# Changing a nanobody against Immunity protein 50

The target is Immunity protein 50 from Clostridia, possibly a single domain of it: MWYDGIDRNTFIKQIYTKVPELLNVRIDAISLKRDGTEVSVVFDMPVYPDNPPEKWNGNNTVSIEISFFVISEFKLEMKDRYMYGNIDIFSHESKIKIVVDGSILCSFVAEAAVIQRMSAYIDTEI

The starting binder is a 113-residue nanobody: EVQLVESGGGVVQPGGSLRLSCVASRINFDLDVMAWYRQTPGNQRDWLATINIDDKPRYADSVKGRFTVSRDNAKNTVYLQMNSLRPEDTALYYCRDLFGFYWGQGTLVTVSS

In silico complex, binder last:
Amino acid sequence: MWYDGIDRNTFIKQIYTKVPELLNVRIDAISLKRDGTEVSVVFDMPVYPDNPPEKWNGNNTVSIEISFFVISEFKLEMKDRYMYGNIDIFSHESKIKIVVDGSILCSFVAEAAVIQRMSAYIDTEI
Amino acid sequence: EVQLVESGGGVVQPGGSLRLSCVASRINFDLDVMAWYRQTPGNQRDWLATINIDDKPRYADSVKGRFTVSRDNAKNTVYLQMNSLRPEDTALYYCRDLFGFYWGQGTLVTVSS
């Protein structure tokens, strides 16, 4: 699963009976931080959780932020200002490789990743 | 310079099969993520399939069950096996190196009776 190599992944496994694949997700931000040593990816989950915490009642969308650390080989190409795509995250020999492919193409290598936060909100346009 | 060369396109009847090949040069093919796209006139390129470095494939819903992506690292080649072809599969087919951001030149597939 895409989340297997990401730290702090217990909560996402609790709120979903089956954590969805990240196909054609809406991407809110890709941020290069701290002199290029950190990348943050913020996107909406493609499916609302089937076992959400009570404090999320009344919402319809979950935003997730994943931070990646010790970045190399960062590339980004934008084809459209409305950002969406498939997100693939996989591990190879203690590295994490990330590919976002859709209206943007983004790829990079990281040595560590963490789910920084998850929050619910109402998206009136979905 | 990186080159991706697609081949195997042609004219085929509905229900038929084709195997596309994409030969890559001057990339670290074993450590790359390869993908297939197609394009019809007047439209953007549509993603079809991706194969990662551990040979795990991912497919668009429109082709799942009919198309199979595979790779042969010894030949620096990625394949797209297309079965049960339909007229709507008529398109220019591209391979792409997702880490290097490179495109091939495309190979034309025409499905017509």

The site lies mostly on target strands, within K75–E77, N86–H92 and K97–V109, with loop residues E21–L23 and E73 alongside. Numbering runs sequentially along each chain, without an antibody scheme. All structures and binding outcomes here are computed predictions, not measurements. The starting design, which the model cannot place confidently on the target, is the first running best.

## Trial 1: positions 31 and 101

Changing L to D at position 31 (CDR1) and F to Y at position 101 (CDR3) seems to hurt predicted binding. Both add polarity, but with neither design reliably placed, no contact explains the loss.

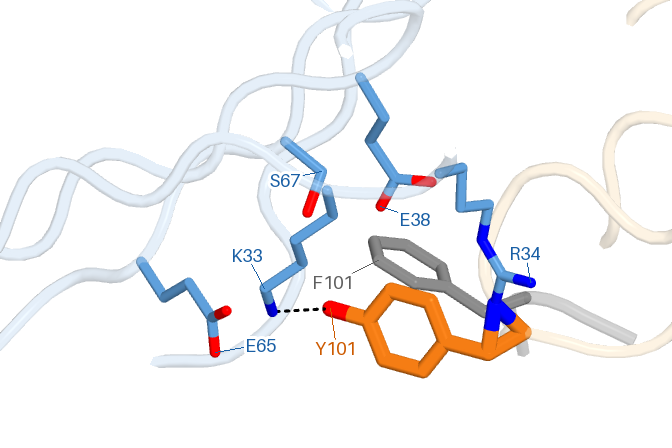
F to Y at 101 with target K33, R34, E38, E65 and S67, the old binder overlaid on the new pose (old side chain gray, new orange, target blue). The close-ups each come from a single predicted structure, whose polar contacts are dashed; a bond that most other predictions lack is treated as absent in the text.

## Trial 2: positions 58 and 101

R to Y at position 58 (CDR2), with F to T at position 101, presumably leaves the binder inferior to the running best in modelled binding. A positive charge goes and a ring moves between loops, but the pose stays too uncertain to blame either change.

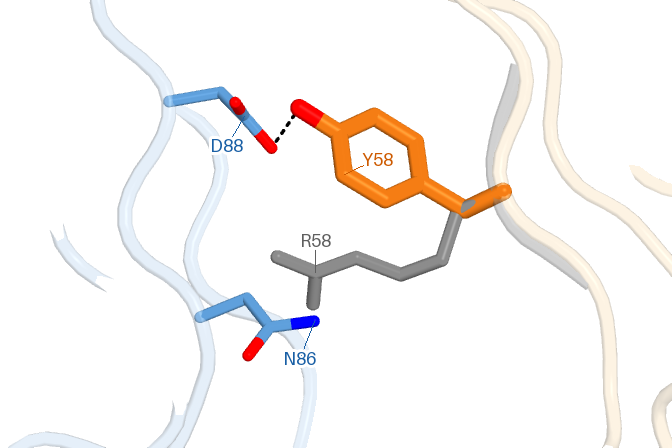
R to Y at 58 with target N86 and D88, the old binder overlaid on the new pose.

## Trial 3: position 98

With L to E at position 98, in CDR3, the variant is predicted to bind worse. An acid replaces a hydrophobic side chain, again without dependable contacts to interpret.

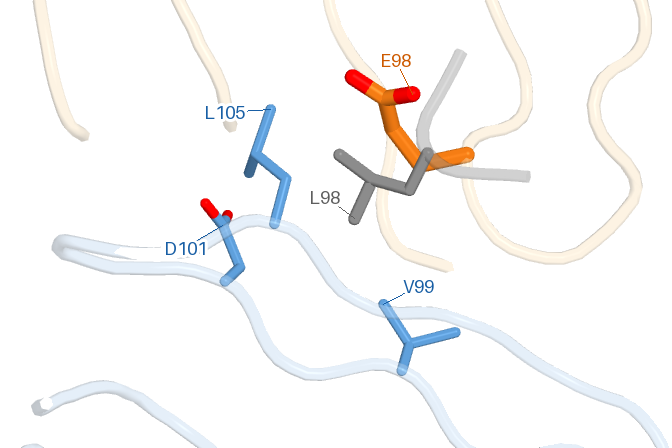
L to E at 98 with target V99, D101 and L105.

## Trial 4: position 98

L to A at position 98 makes for a better predicted binder. A credible pose emerges, with A98 against target D101. I infer that leucine crowds this spot, and that glutamate brings both bulk and a charge that D101 repels. A98 is carried forward.

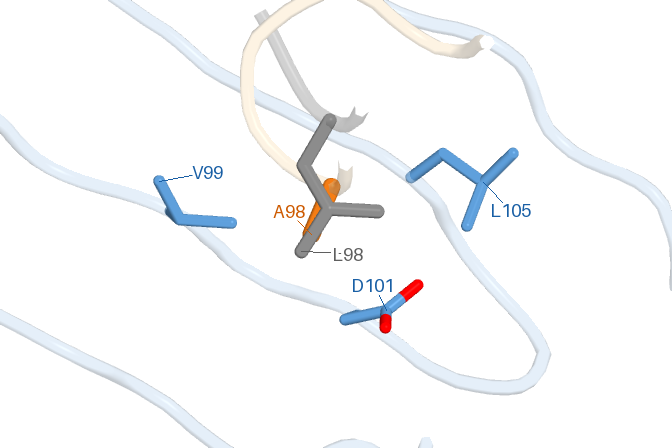
L to A at 98 with target V99, D101 and L105.

## Trial 5: position 32

D to I at position 32, in CDR1, renders the binder far less potent in the prediction. D32 lies against target K97 and forms a salt bridge with it. Isoleucine cannot pair with that charge, which probably explains why the pose becomes uncertain.

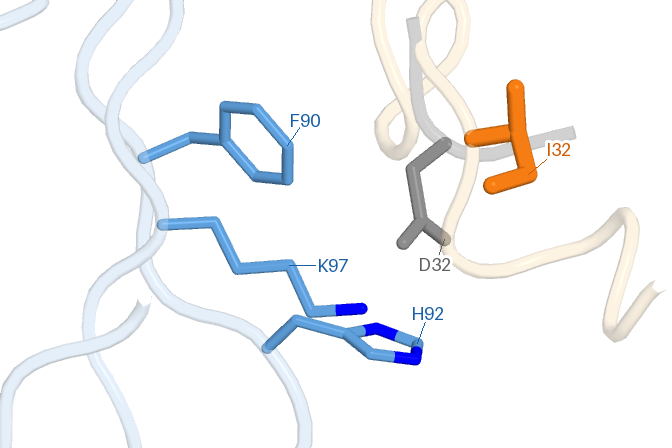
D to I at 32, overlaid on the earlier pose, with target F90, H92 and K97.

## Trial 6: positions 58 and 98

R to K at position 58, with A to G at position 98, appears to impair predicted binding severely. Binder R58 touches target E21 and L23 and forms salt bridges with E21 and D88, while A98 meets target D101. The variant has no reliable placement. Lysine may span two acids less well than arginine, and glycine may loosen CDR3; the effects cannot be separated.

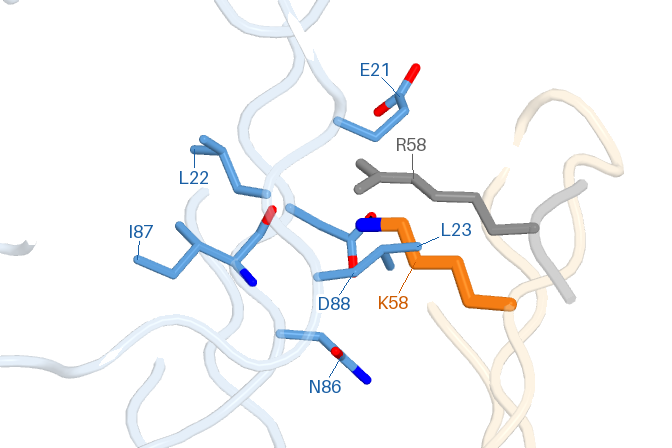
R to K at 58 with target E21, L22, L23, N86, I87 and D88.

## Trial 7: positions 96 and 101

Changing R to S at position 96 and F to W at position 101, both in CDR3, seems to hurt modelled binding. Binder R96 pairs with target D101 and touches L105; binder F101 lies across target K75, L76, E77, L105 and C106. The pose becomes doubtful, perhaps from the missing salt bridge, the larger ring, or both.

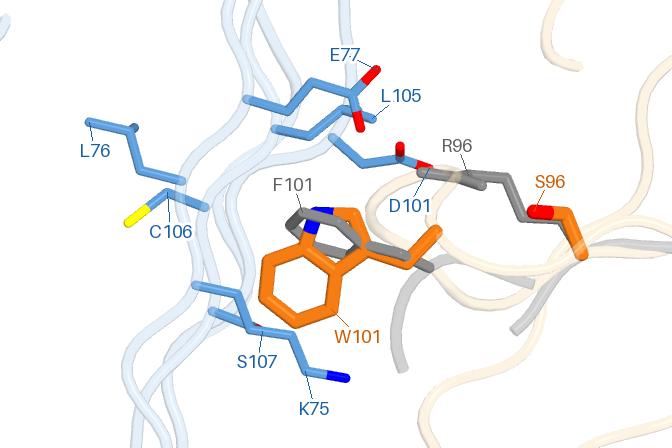
R to S at 96 and F to W at 101, overlaid on the earlier pose, with target K75–E77, D101 and L105–S107.

## Trial 8: position 32

D to F at position 32 presumably makes the binder far inferior to the running best in computed binding. The salt bridge to target K97 is again removed, and confidence in the pose goes too. Two differently shaped hydrophobes giving the same result suggests that the charge matters.

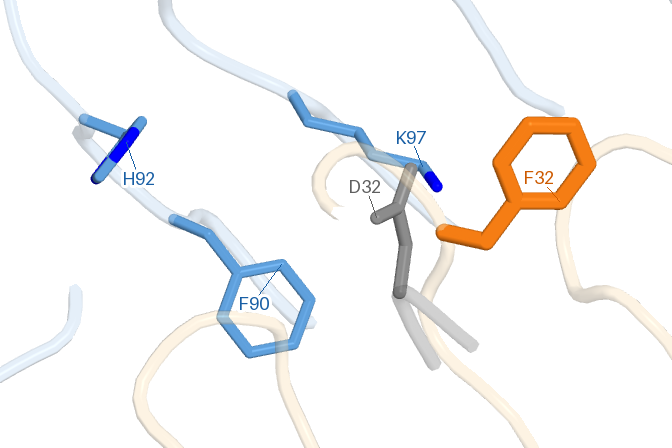
D to F at 32 with target F90, H92 and K97.

## Trial 9: position 99

With F to V at position 99, in CDR3, the variant is predicted to bind better. The phenylalanine covers target E73, K97, V99 and S107–V109. Valine keeps only the K97 contact and a backbone hydrogen bond to S107.

CDR1 contacts shift too: binder D30, L31 and V33 gain target H92, K97 and D88 respectively, while D32 loses K97, salt bridge included. That rearrangement may outweigh the lost packing, so the bridge is apparently not indispensable. Valine is carried forward.

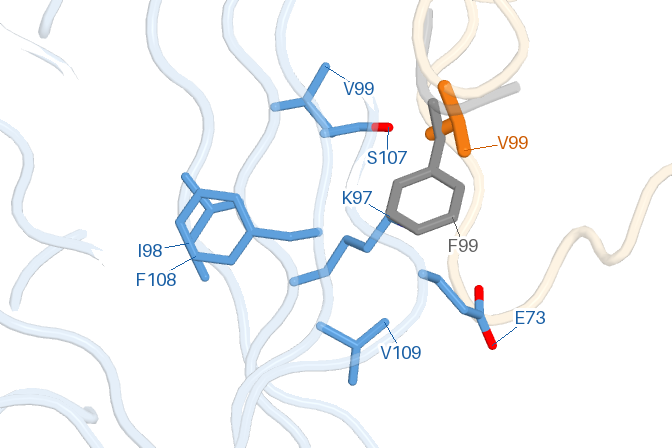
F to V at 99 with target E73, K97–V99 and S107–V109.

## Trial 10: positions 31 and 99

L to E at position 31, with V to L at position 99, makes for a far worse predicted binder. Both original side chains rest against target K97, and the variant cannot be placed reliably. Glutamate might seem a natural partner for that lysine, but its effect is entangled with the leucine's.

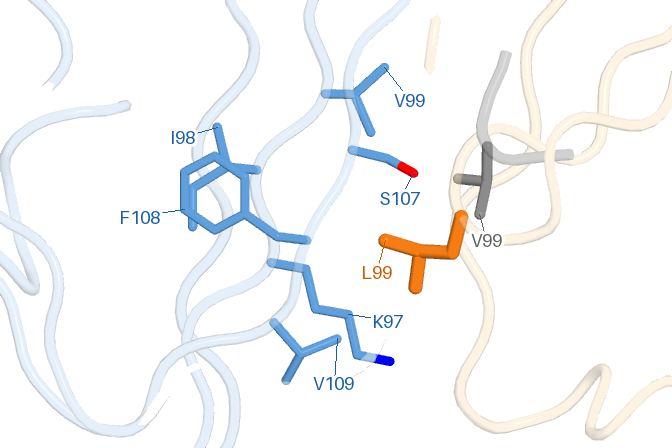
V to L at 99 with target K97–V99 and S107–V109.

## Trial 11: position 56

K to Y at position 56, in CDR2, renders the binder much less potent in the model. Neither residue touches the target consistently, yet binder D30, L31 and V33 lose their contacts with target H92, K97 and D88. The effect looks indirect, and the contacts do not show its cause.

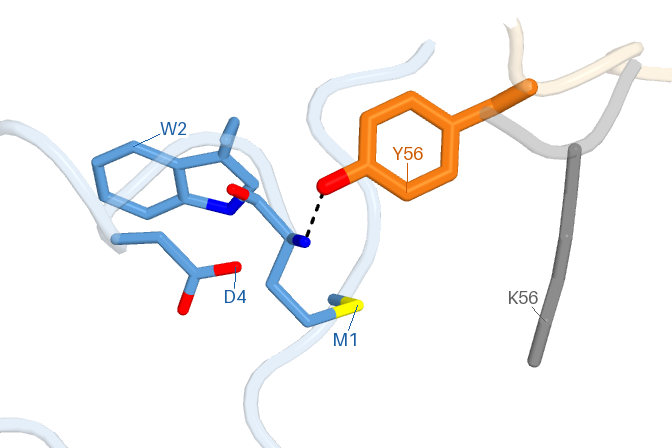
K to Y at 56 with target M1, W2 and D4.

## Trial 12: positions 52 and 58

N to Y at position 52 and R to N at position 58, both in CDR2, appear to impair predicted binding greatly. Binder N52 sits against target F90. R58 bridges target E21 and D88, touches L23 and hydrogen-bonds to the I87 backbone. No dependable pose remains. Asparagine lacks arginine's reach and charge, and tyrosine may crowd F90; either could be responsible.

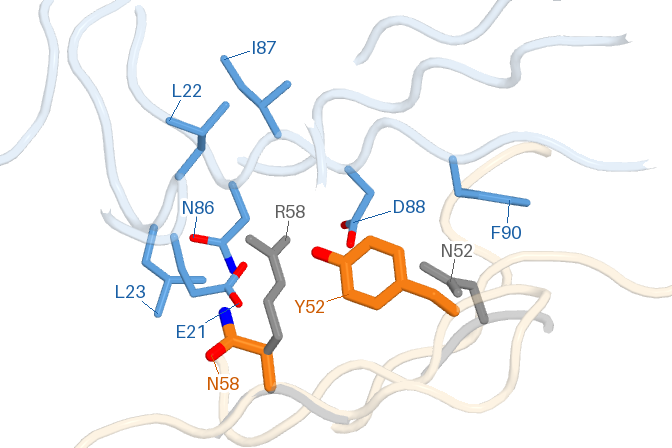
N to Y at 52 and R to N at 58, overlaid on the earlier pose, with target E21–L23, N86–D88 and F90.

## Trial 13: positions 33 and 99

Changing V to L at position 33 (CDR1) and V to F at position 99 seems to help predicted binding. Leucine meets the same target residues as valine: D88, F90 and V99. The restored phenylalanine trades target K97 for V99 and S107–V109, keeping the backbone hydrogen bond. Binder D32 regains its K97 salt bridge and D54 hydrogen-bonds to target H92, while D30, L31 and I53 lose target H92, K97 and F90 respectively.

Only L33 distinguishes this design from that of trial 4, so leucine helps when F99 is present, plausibly by filling its patch more fully. Both changes are carried forward.

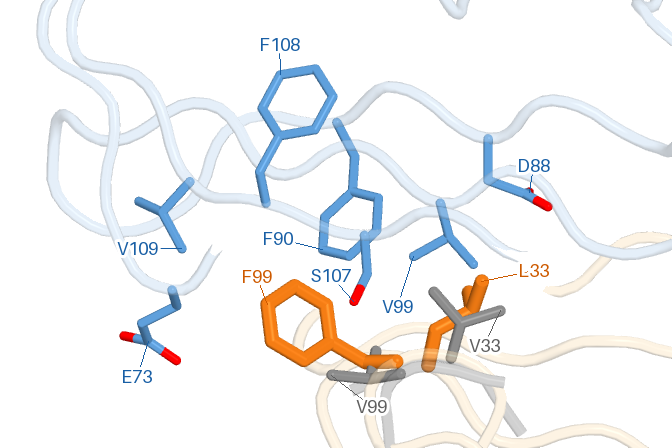
V to L at 33 and V to F at 99 with target E73, D88, F90, V99 and S107–V109.

## Trial 14: position 100

G to V at position 100, in CDR3, presumably makes the binder far inferior to the running best in predicted binding. The glycine only grazes target K75, yet valine leaves the pose uncertain. The loop may need backbone angles that a β-branched residue resists.

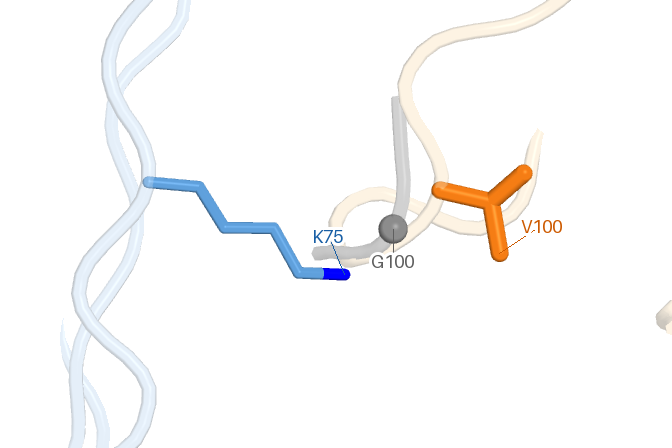
G to V at 100 with target K75.

## Trial 15: position 99

With F to L at position 99, the variant is predicted to bind far worse. The ring's contacts with target V99 and S107–V109 give way to an unreliable pose. Size alone is no explanation, since the smaller valine does well in trial 9. Perhaps leucine can neither cover the surface like a ring nor favor an extended backbone like valine.

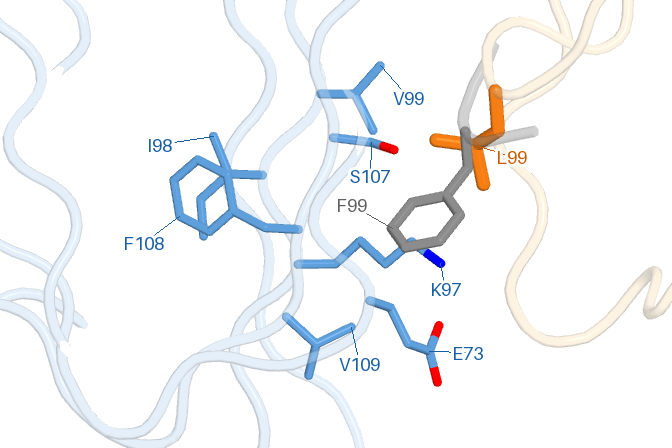
F to L at 99 with target E73, K97–V99 and S107–V109.

## Trial 16: position 100

G to N at position 100 makes for a better predicted binder. Asparagine, like glycine, just brushes target K75, so contacts do not explain the gain. It also tolerates unusual backbone angles that valine resists, and may hold the turn with less flexibility than glycine. N100 is kept.

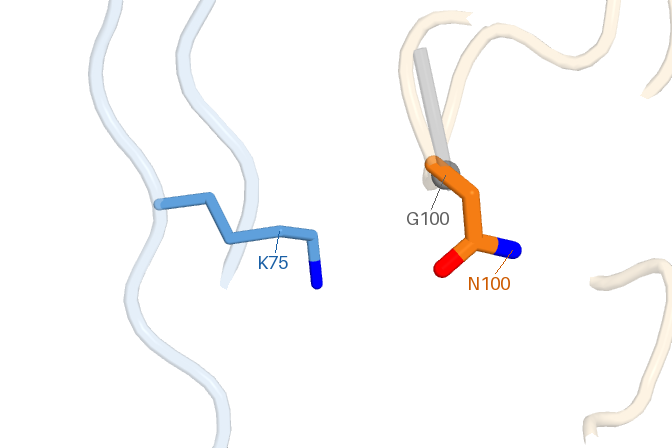
G to N at 100 with target K75.

## What this target wants from a binder

The best design carries L33, A98 and N100, has a confidently modelled interface, and is predicted to bind far better than the start: EVQLVESGGGVVQPGGSLRLSCVASRINFDLDLMAWYRQTPGNQRDWLATINIDDKPRYADSVKGRFTVSRDNAKNTVYLQMNSLRPEDTALYYCRDAFNFYWGQGTLVTVSS

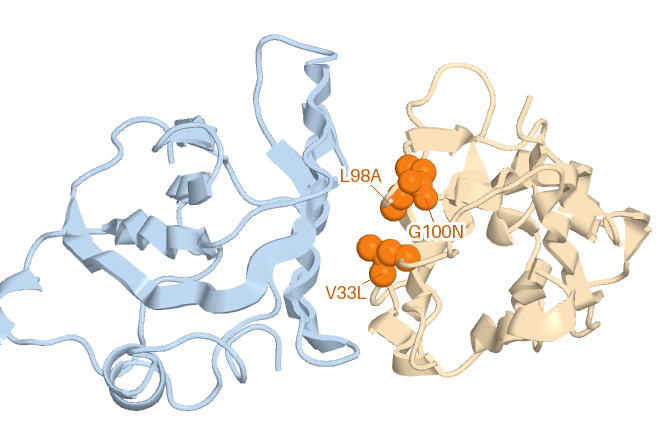
The final complex, target pale blue and binder pale orange, with side chains that differ from the start as orange spheres.

The predictions favor a hydrophobic center. Binder L33 meets target D88, F90 and V99. Binder F99 covers target K75, V99 and S107–V109, with a backbone hydrogen bond to S107, and binder F101 lies on target K75, E77 and L105–S107. Valine is an alternative at 99, though only tried alongside V33.

Around that center, they favor complementary charges: binder D32 with target K97, despite nearby E73; R58 with target E21 and D88; and R96 with target D101. Binder N52 touches target F90, while I53 and D54 meet H92. In the framework, Y37 hydrogen-bonds to target D101 and W47 rests on L23. CDR3 does best with a small alanine at 98 and a turn-compatible asparagine at 100.

The predictions disfavor I or F at 32, Y at 56, L or E at 98, L at 99 and V at 100. Replacements at 31, 52, 58, 96 and 101 lose only in pairs, so the case for keeping each of those residues is less certain.